Designing a nanobody against the mRNA interferase YafQ

How does a binder grip a surface where oily side chains lie among charged ones? This site on the mRNA interferase YafQ, formed mostly by helices and a neighbouring strand, mixes phenylalanines and leucines with lysines and a glutamate. A binder has to cover the nonpolar groups while leaving the charges either paired or open to water.

The target sequence is: MLRAVTTNQFEKDIKLAKKRGKDLNRIFHLMKLLLNEETIPLKHRDHSLSGTYVNRRECHIEPDWLLIYKLGSEEIIFERTGTHSDLFK

The starting nanobody is: QVQLQESGGGLVQAGGSLRLSCTTSGFTSIFDILSWFRQAPGEEREFVGAINYKFGITDYADSVEGRFTISRDNAKNTFYLQMNSLKTEDTAVYYCARRDYYDSDISDENAYDVWGQGTQVTVSS

All structures and outcomes here come from a structural model, so they are plausible predictions that no experiment has checked. Residues are numbered sequentially along each chain, not by an antibody scheme.

At the start, the nanobody's first binding loop, CDR1, lays Ile30 against target Ala4 and Phe31 against target Phe28, Met31, Lys32 and Leu35. In CDR2, Phe55 covers target Thr6, Phe10, Glu11, Ile14 and Phe28, with salt bridges nearby, while CDR3 reaches target Phe28 and Lys32. Every mutation is in the nanobody, and each variant is built on and compared with the template, meaning the best design so far.

What happens when Ser29 changes to Asn in CDR1 and Lys54 to Ala in CDR2? Computed binding goes down, and the starting design remains the template. Ser29 has no lasting contact with the target, whereas Lys54 forms a salt bridge with target Glu11 that alanine cannot make. That loss is a plausible cause, but the mutations come together and the model cannot place the variant reliably.

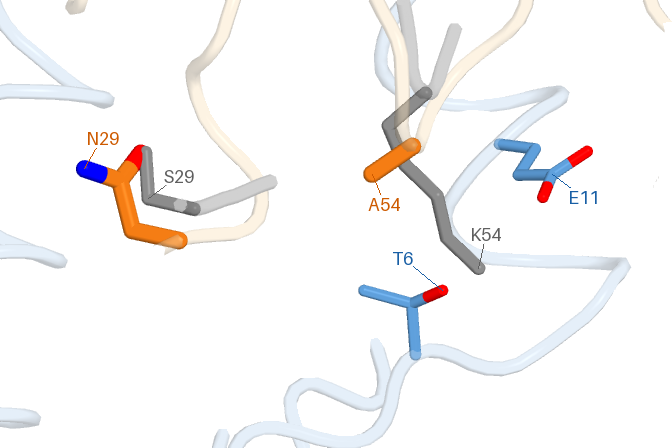
Lys54 to Ala and Ser29 to Asn, with old side chains in gray, new ones in orange, and target Thr6 and Glu11 in blue. Each close-up shows one of several predicted models, with close polar atoms joined by dashes; the description keeps to bonds found in a majority of the models.

How do Tyr53 to Trp and Ile57 to Val, both in CDR2, fare? Predicted affinity increases, and this variant becomes the template. Neither aromatic residue at 53 keeps a steady hold on the target, and Val57 rests against target Lys18 and Leu24 just as isoleucine does. The smaller side chain may fit more comfortably, but the contacts do not explain the gain.

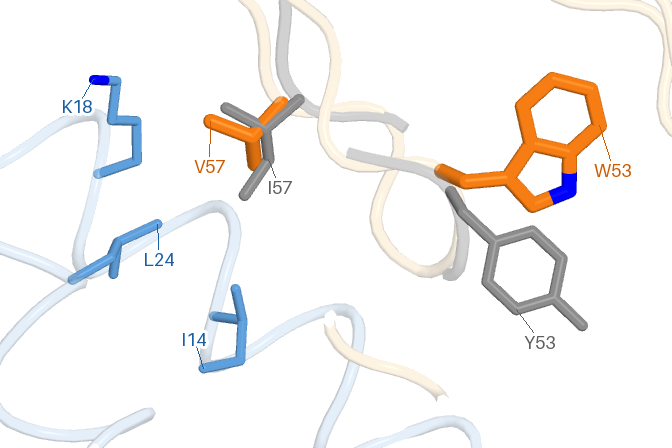
Ile57 to Val and Tyr53 to Trp, shown with target Ile14, Lys18 and Leu24.

What about Asn52 to Ile in CDR2, with Tyr101 to Asp in CDR3? The pair is predicted to be advantageous, and both mutations are carried forward. Asn52 lies against target Phe28, while Ile52 only grazes that ring and Leu24. In the template, Tyr101 hydrogen-bonds to target His29 and leans on His29 and Lys32, whereas Asp101 just brushes Lys32. Since contact diminishes, the benefit may come from better-matched chemistry, with a nonpolar group near the phenylalanine and a negative charge near the lysine.

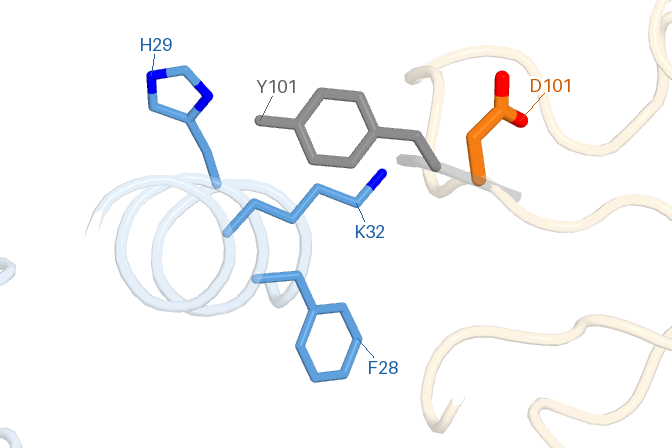
Tyr101 to Asp, shown with target Phe28, His29 and Lys32.

What follows from Phe31 to Ile in CDR1 and Val57 to Trp in CDR2? Predicted affinity is far lower, so the template stays. Phe31 spans target Phe28, Met31, Lys32 and Leu35, and Val57 sits against target Lys15, Lys18 and Leu24. The variant has no dependable modelled placement. Isoleucine may cover too little of the first patch, tryptophan may crowd the second, or both.

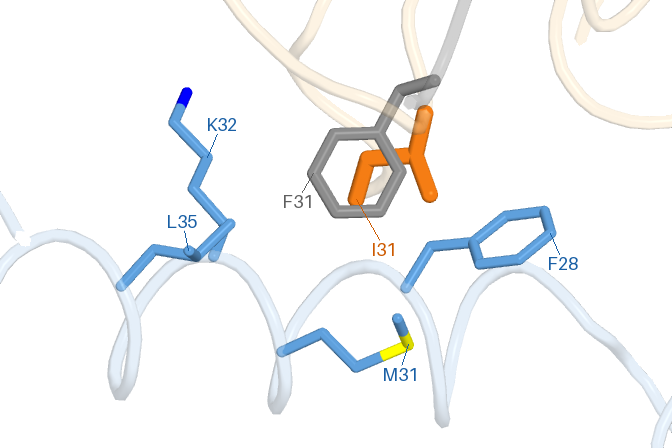
Phe31 to Ile, shown with target Phe28, Met31, Lys32 and Leu35.

Where do Asp59 to Glu in CDR2 and Asp103 to Leu in CDR3 lead? Computed binding is about level, and neither is kept. Glu59 preserves the salt bridge to target Lys18, suggesting that the flexible lysine accommodates either length of acid. Asp103 skims target Asn25, and Leu103 skims Asn25 and Lys32, probably burying too little surface to matter.

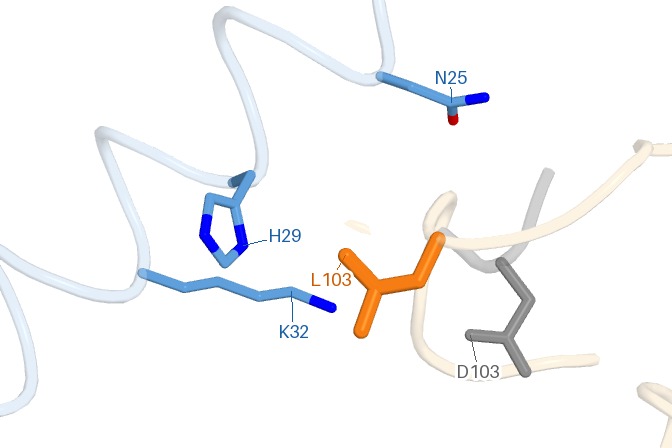
Asp103 to Leu, shown with target Asn25, His29 and Lys32.

How does CDR3 respond to Tyr102 to Asp and Asp103 to Ile? The pair is predicted to be tolerated, with no clear gain, and the template is unchanged. Position 102 trades ring contact with target Phe28 for a hydrogen bond to Asn25. Ile103 settles against target Leu24 and Asn25 and adds a backbone hydrogen bond to the latter. Elsewhere, binder Asp59 loses its salt bridge to target Lys18, so gains and losses may cancel.

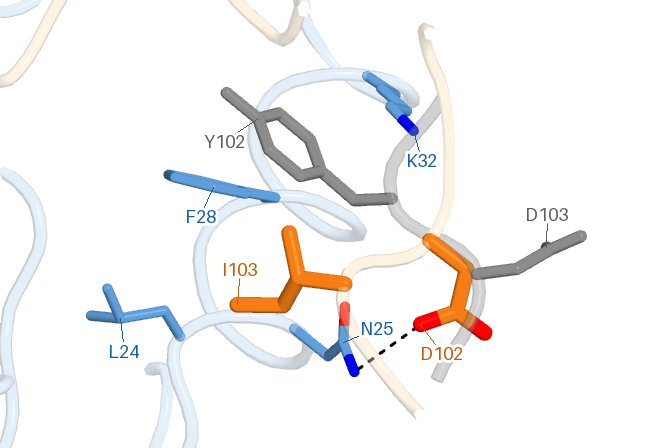
Tyr102 to Asp and Asp103 to Ile, shown with target Leu24, Asn25, Phe28 and Lys32.

What if Val57 to Trp is paired with Tyr102 to Gln? Computed binding goes down sharply, and the variant is dropped. Valine's fit against target Lys15, Lys18 and Leu24 and tyrosine's contact with Phe28 give way to a complex too uncertain to interpret. Trp57 now appears in two large losses, which points to excess bulk there, although Gln102 may contribute.

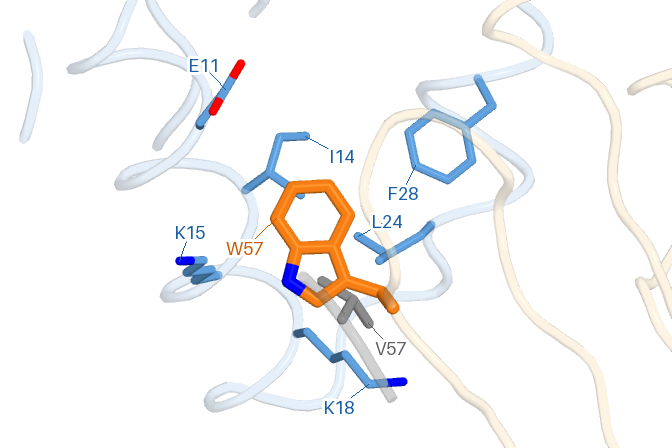
Val57 to Trp, with surrounding target residues including Ile14, Lys15, Lys18 and Leu24.

What is the effect of Phe31 to Glu together with Phe55 to Val? It is predicted to be severely damaging, and the template stands. Both rings normally meet target Phe28, with Phe31 extending to Met31 and Leu35 and Phe55 to Phe10 and Ile14. The model finds no convincing arrangement without them. Glutamate would bring charge to a largely oily patch and valine would cover less surface, but their separate costs are unknown.

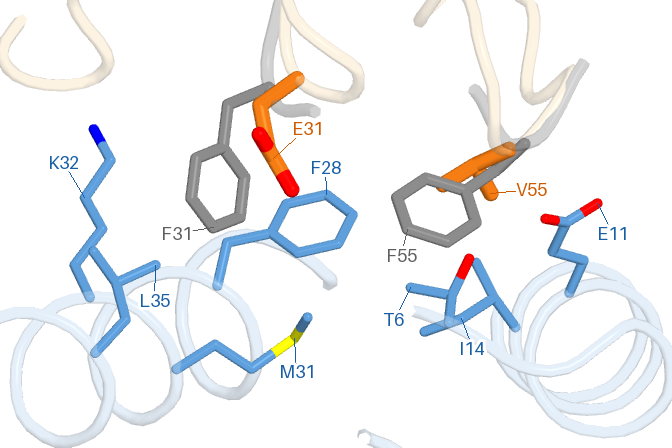
Phe55 to Val and Phe31 to Glu, laid onto the template's pose, with target residues including Ile14, Phe28, Met31 and Leu35.

How do Ile33 to Val in CDR1 and Arg99 to Pro in CDR3 compare with the template? The variant is inferior by the score and is set aside. Neither position holds the target steadily, before or after. New contacts do appear, from binder Ile30 to target Phe78 and from binder Tyr102 to target Lys32, but they do not account for a decline. Proline restricts the backbone and might reshape the loop unfavorably.

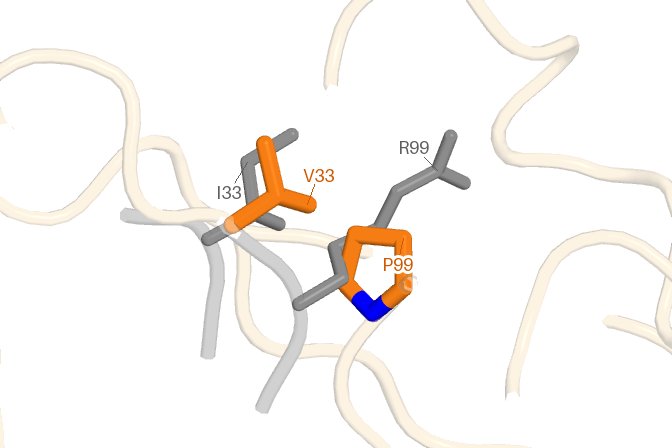
Ile33 to Val and Arg99 to Pro, with no target residue near enough to draw.

What comes of Val57 to Tyr and Asp59 to Trp in CDR2? Predicted affinity decreases steeply, so neither is adopted. Large rings replace both the compact valine beside target Lys15, Lys18 and Leu24 and the acid paired with Lys18, and the binding geometry becomes uncertain. Crowding is a reasonable inference, consistent with both Trp57 variants.

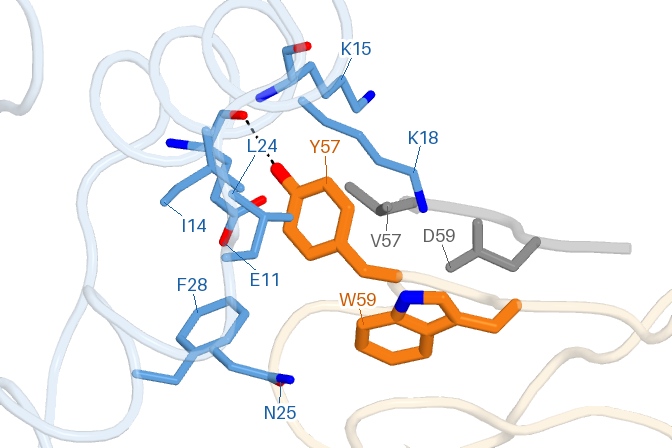
Val57 to Tyr and Asp59 to Trp, with target residues including Lys15, Lys18 and Leu24.

What happens when Ile52 to Asn and Val57 to Ile restore two starting residues? Predicted affinity is much lower, and the template keeps Ile52 and Val57. Asn52 regains fuller contact with target Phe28, while Ile57 meets Lys18 and Leu24 but lacks valine's contact with Lys15. Binder Asp100 even gains a salt bridge and a backbone hydrogen bond to target Lys32. The contacts explain the loss poorly, but the result suggests that Ile52, Val57 or both contribute to the earlier gains.

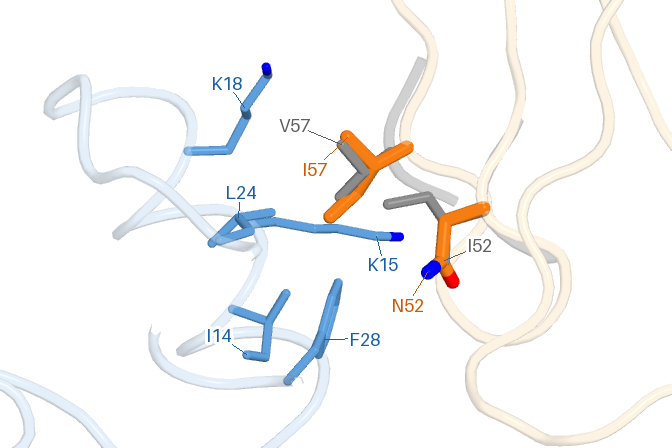
Val57 to Ile and Ile52 to Asn, shown with target Ile14, Lys15, Lys18, Leu24 and Phe28.

What does Lys54 to Arg do on its own? Computed binding goes up, and Arg54 joins the template. Lysine touches target Thr6 and forms a salt bridge with Glu11, whereas arginine hydrogen-bonds to Thr6 and lies against Glu11. The gain belongs to this single CDR2 mutation. Arginine's broad, flat tip offers several hydrogen-bond donors and may suit this meeting of strand and helix better, even without the salt bridge.

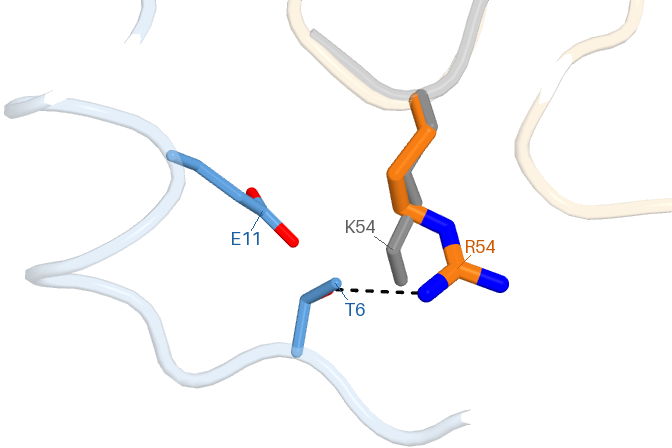
Lys54 to Arg, shown with target Thr6 and Glu11.

How does Ile33 to Val fare alongside Asp100 to Pro in CDR3? This variant is superior by the score and becomes the template. Neither the old nor the new residues engage the target consistently, so the effect is presumably indirect, perhaps through proline steadying a useful loop shape. Val33 also occurs in the unfavorable Pro99 variant, which hints that the proline's position matters, though neither mutation is tested alone.

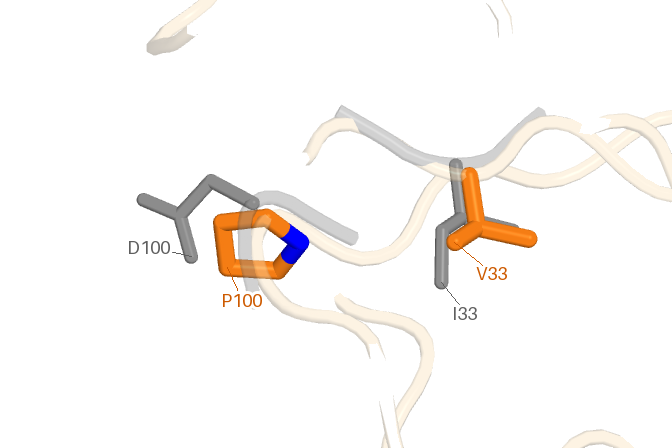
Ile33 to Val and Asp100 to Pro, with no target residue within drawing range.

What about Arg99 to Met and Asn110 to Ser, both in CDR3? Predicted affinity hardly moves, and the template is retained. Both positions lack stable target contacts in either form. The salt bridge from binder Asp59 to target Lys18 disappears, again without an evident net cost.

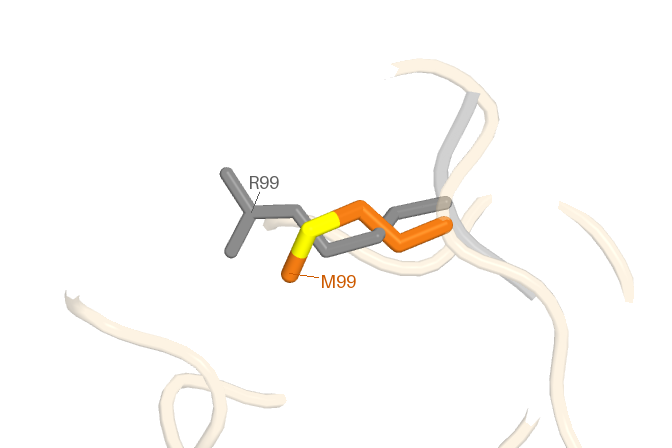
Arg99 to Met, with no target residue close enough to show.

What results from Arg54 to Asn in CDR2 and Tyr102 to His in CDR3? Computed binding goes down a long way, and both are discarded. Asn54 keeps the hydrogen bond to target Thr6 but loses contact with Glu11. Tyr102 in this template covers target Leu24, Asn25 and Phe28, while His102 keeps Phe28, hydrogen-bonds to Asn25 and leaves Leu24. Binder Asp101 also loses the salt bridge it now makes to target Lys32. The shorter side chains may cover too little, but the blame cannot be divided.

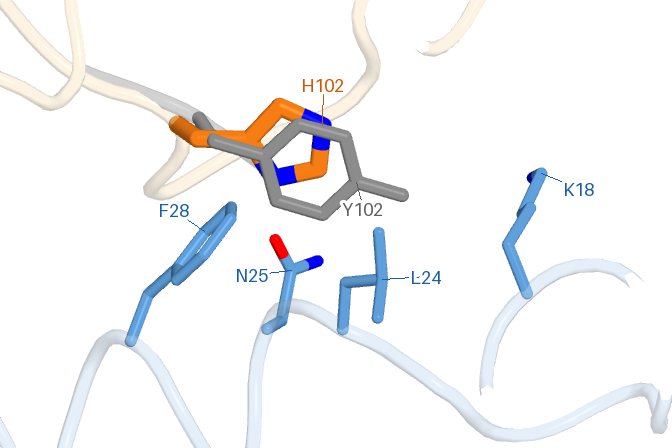
Tyr102 to His, shown with target Lys18, Leu24, Asn25 and Phe28.

How do Asp59 to Phe and Tyr102 to Phe turn out? They are predicted to be tolerated, leaving the variant about equal to the template, which stays. Phe59 rests against target Lys18 in place of the salt bridge, plausibly using the lysine's hydrocarbon stem. Phe102 keeps tyrosine's contacts with target Leu24, Asn25 and Phe28, suggesting that the hydroxyl adds little.

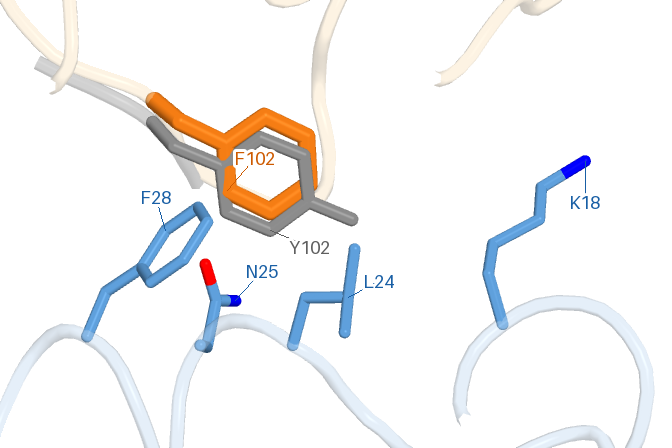
Tyr102 to Phe, shown with target Lys18, Leu24, Asn25 and Phe28.

The best design overall carries Ile33 to Val, Asn52 to Ile, Tyr53 to Trp, Lys54 to Arg, Ile57 to Val, Asp100 to Pro and Tyr101 to Asp. Its predicted affinity is far higher than that of the starting nanobody, and its interface is modelled with confidence.

Its sequence is: QVQLQESGGGLVQAGGSLRLSCTTSGFTSIFDVLSWFRQAPGEEREFVGAIIWRFGVTDYADSVEGRFTISRDNAKNTFYLQMNSLKTEDTAVYYCARRPDYDSDISDENAYDVWGQGTQVTVSS

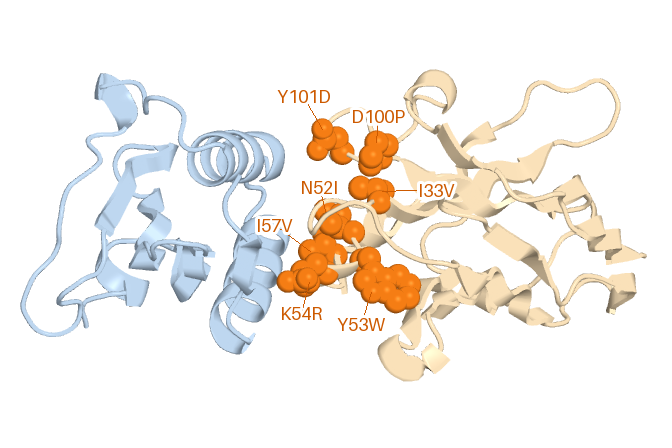
The whole final complex, with the target in pale blue, the binder in pale orange and the side chains that differ from the start as orange spheres.

What, then, does YafQ want from a binder? The predictions favor a nonpolar cluster around target Phe28, built from binder Phe31, Phe55, Ile52 and Tyr102, with Ile30 on target Ala4. Phenylalanine appears to serve equally at 102, and aspartate is tolerated there in company with Ile103. Beside this cluster they favor a compact valine at 57, a long arginine at 54 reaching target Thr6 and Glu11, and an aspartate at 101 facing target Lys32. Val33, Trp53 and Pro100 accompany gains without steady contacts, and of all the retained mutations only Arg54 is tested alone.

Position 59 appears permissive, with either acid or phenylalanine beside target Lys18. The predictions disfavor the variants that put a large ring at 57, remove the ring at 31 or those at both 31 and 55, shorten the side chain at 54, place proline at 99, or restore Asn52 and Ile57 together. Each of these warnings rests on paired mutations. Overall, the predictions favor side chains whose size and chemistry match their patch, and added contacts alone do not ensure higher computed affinity.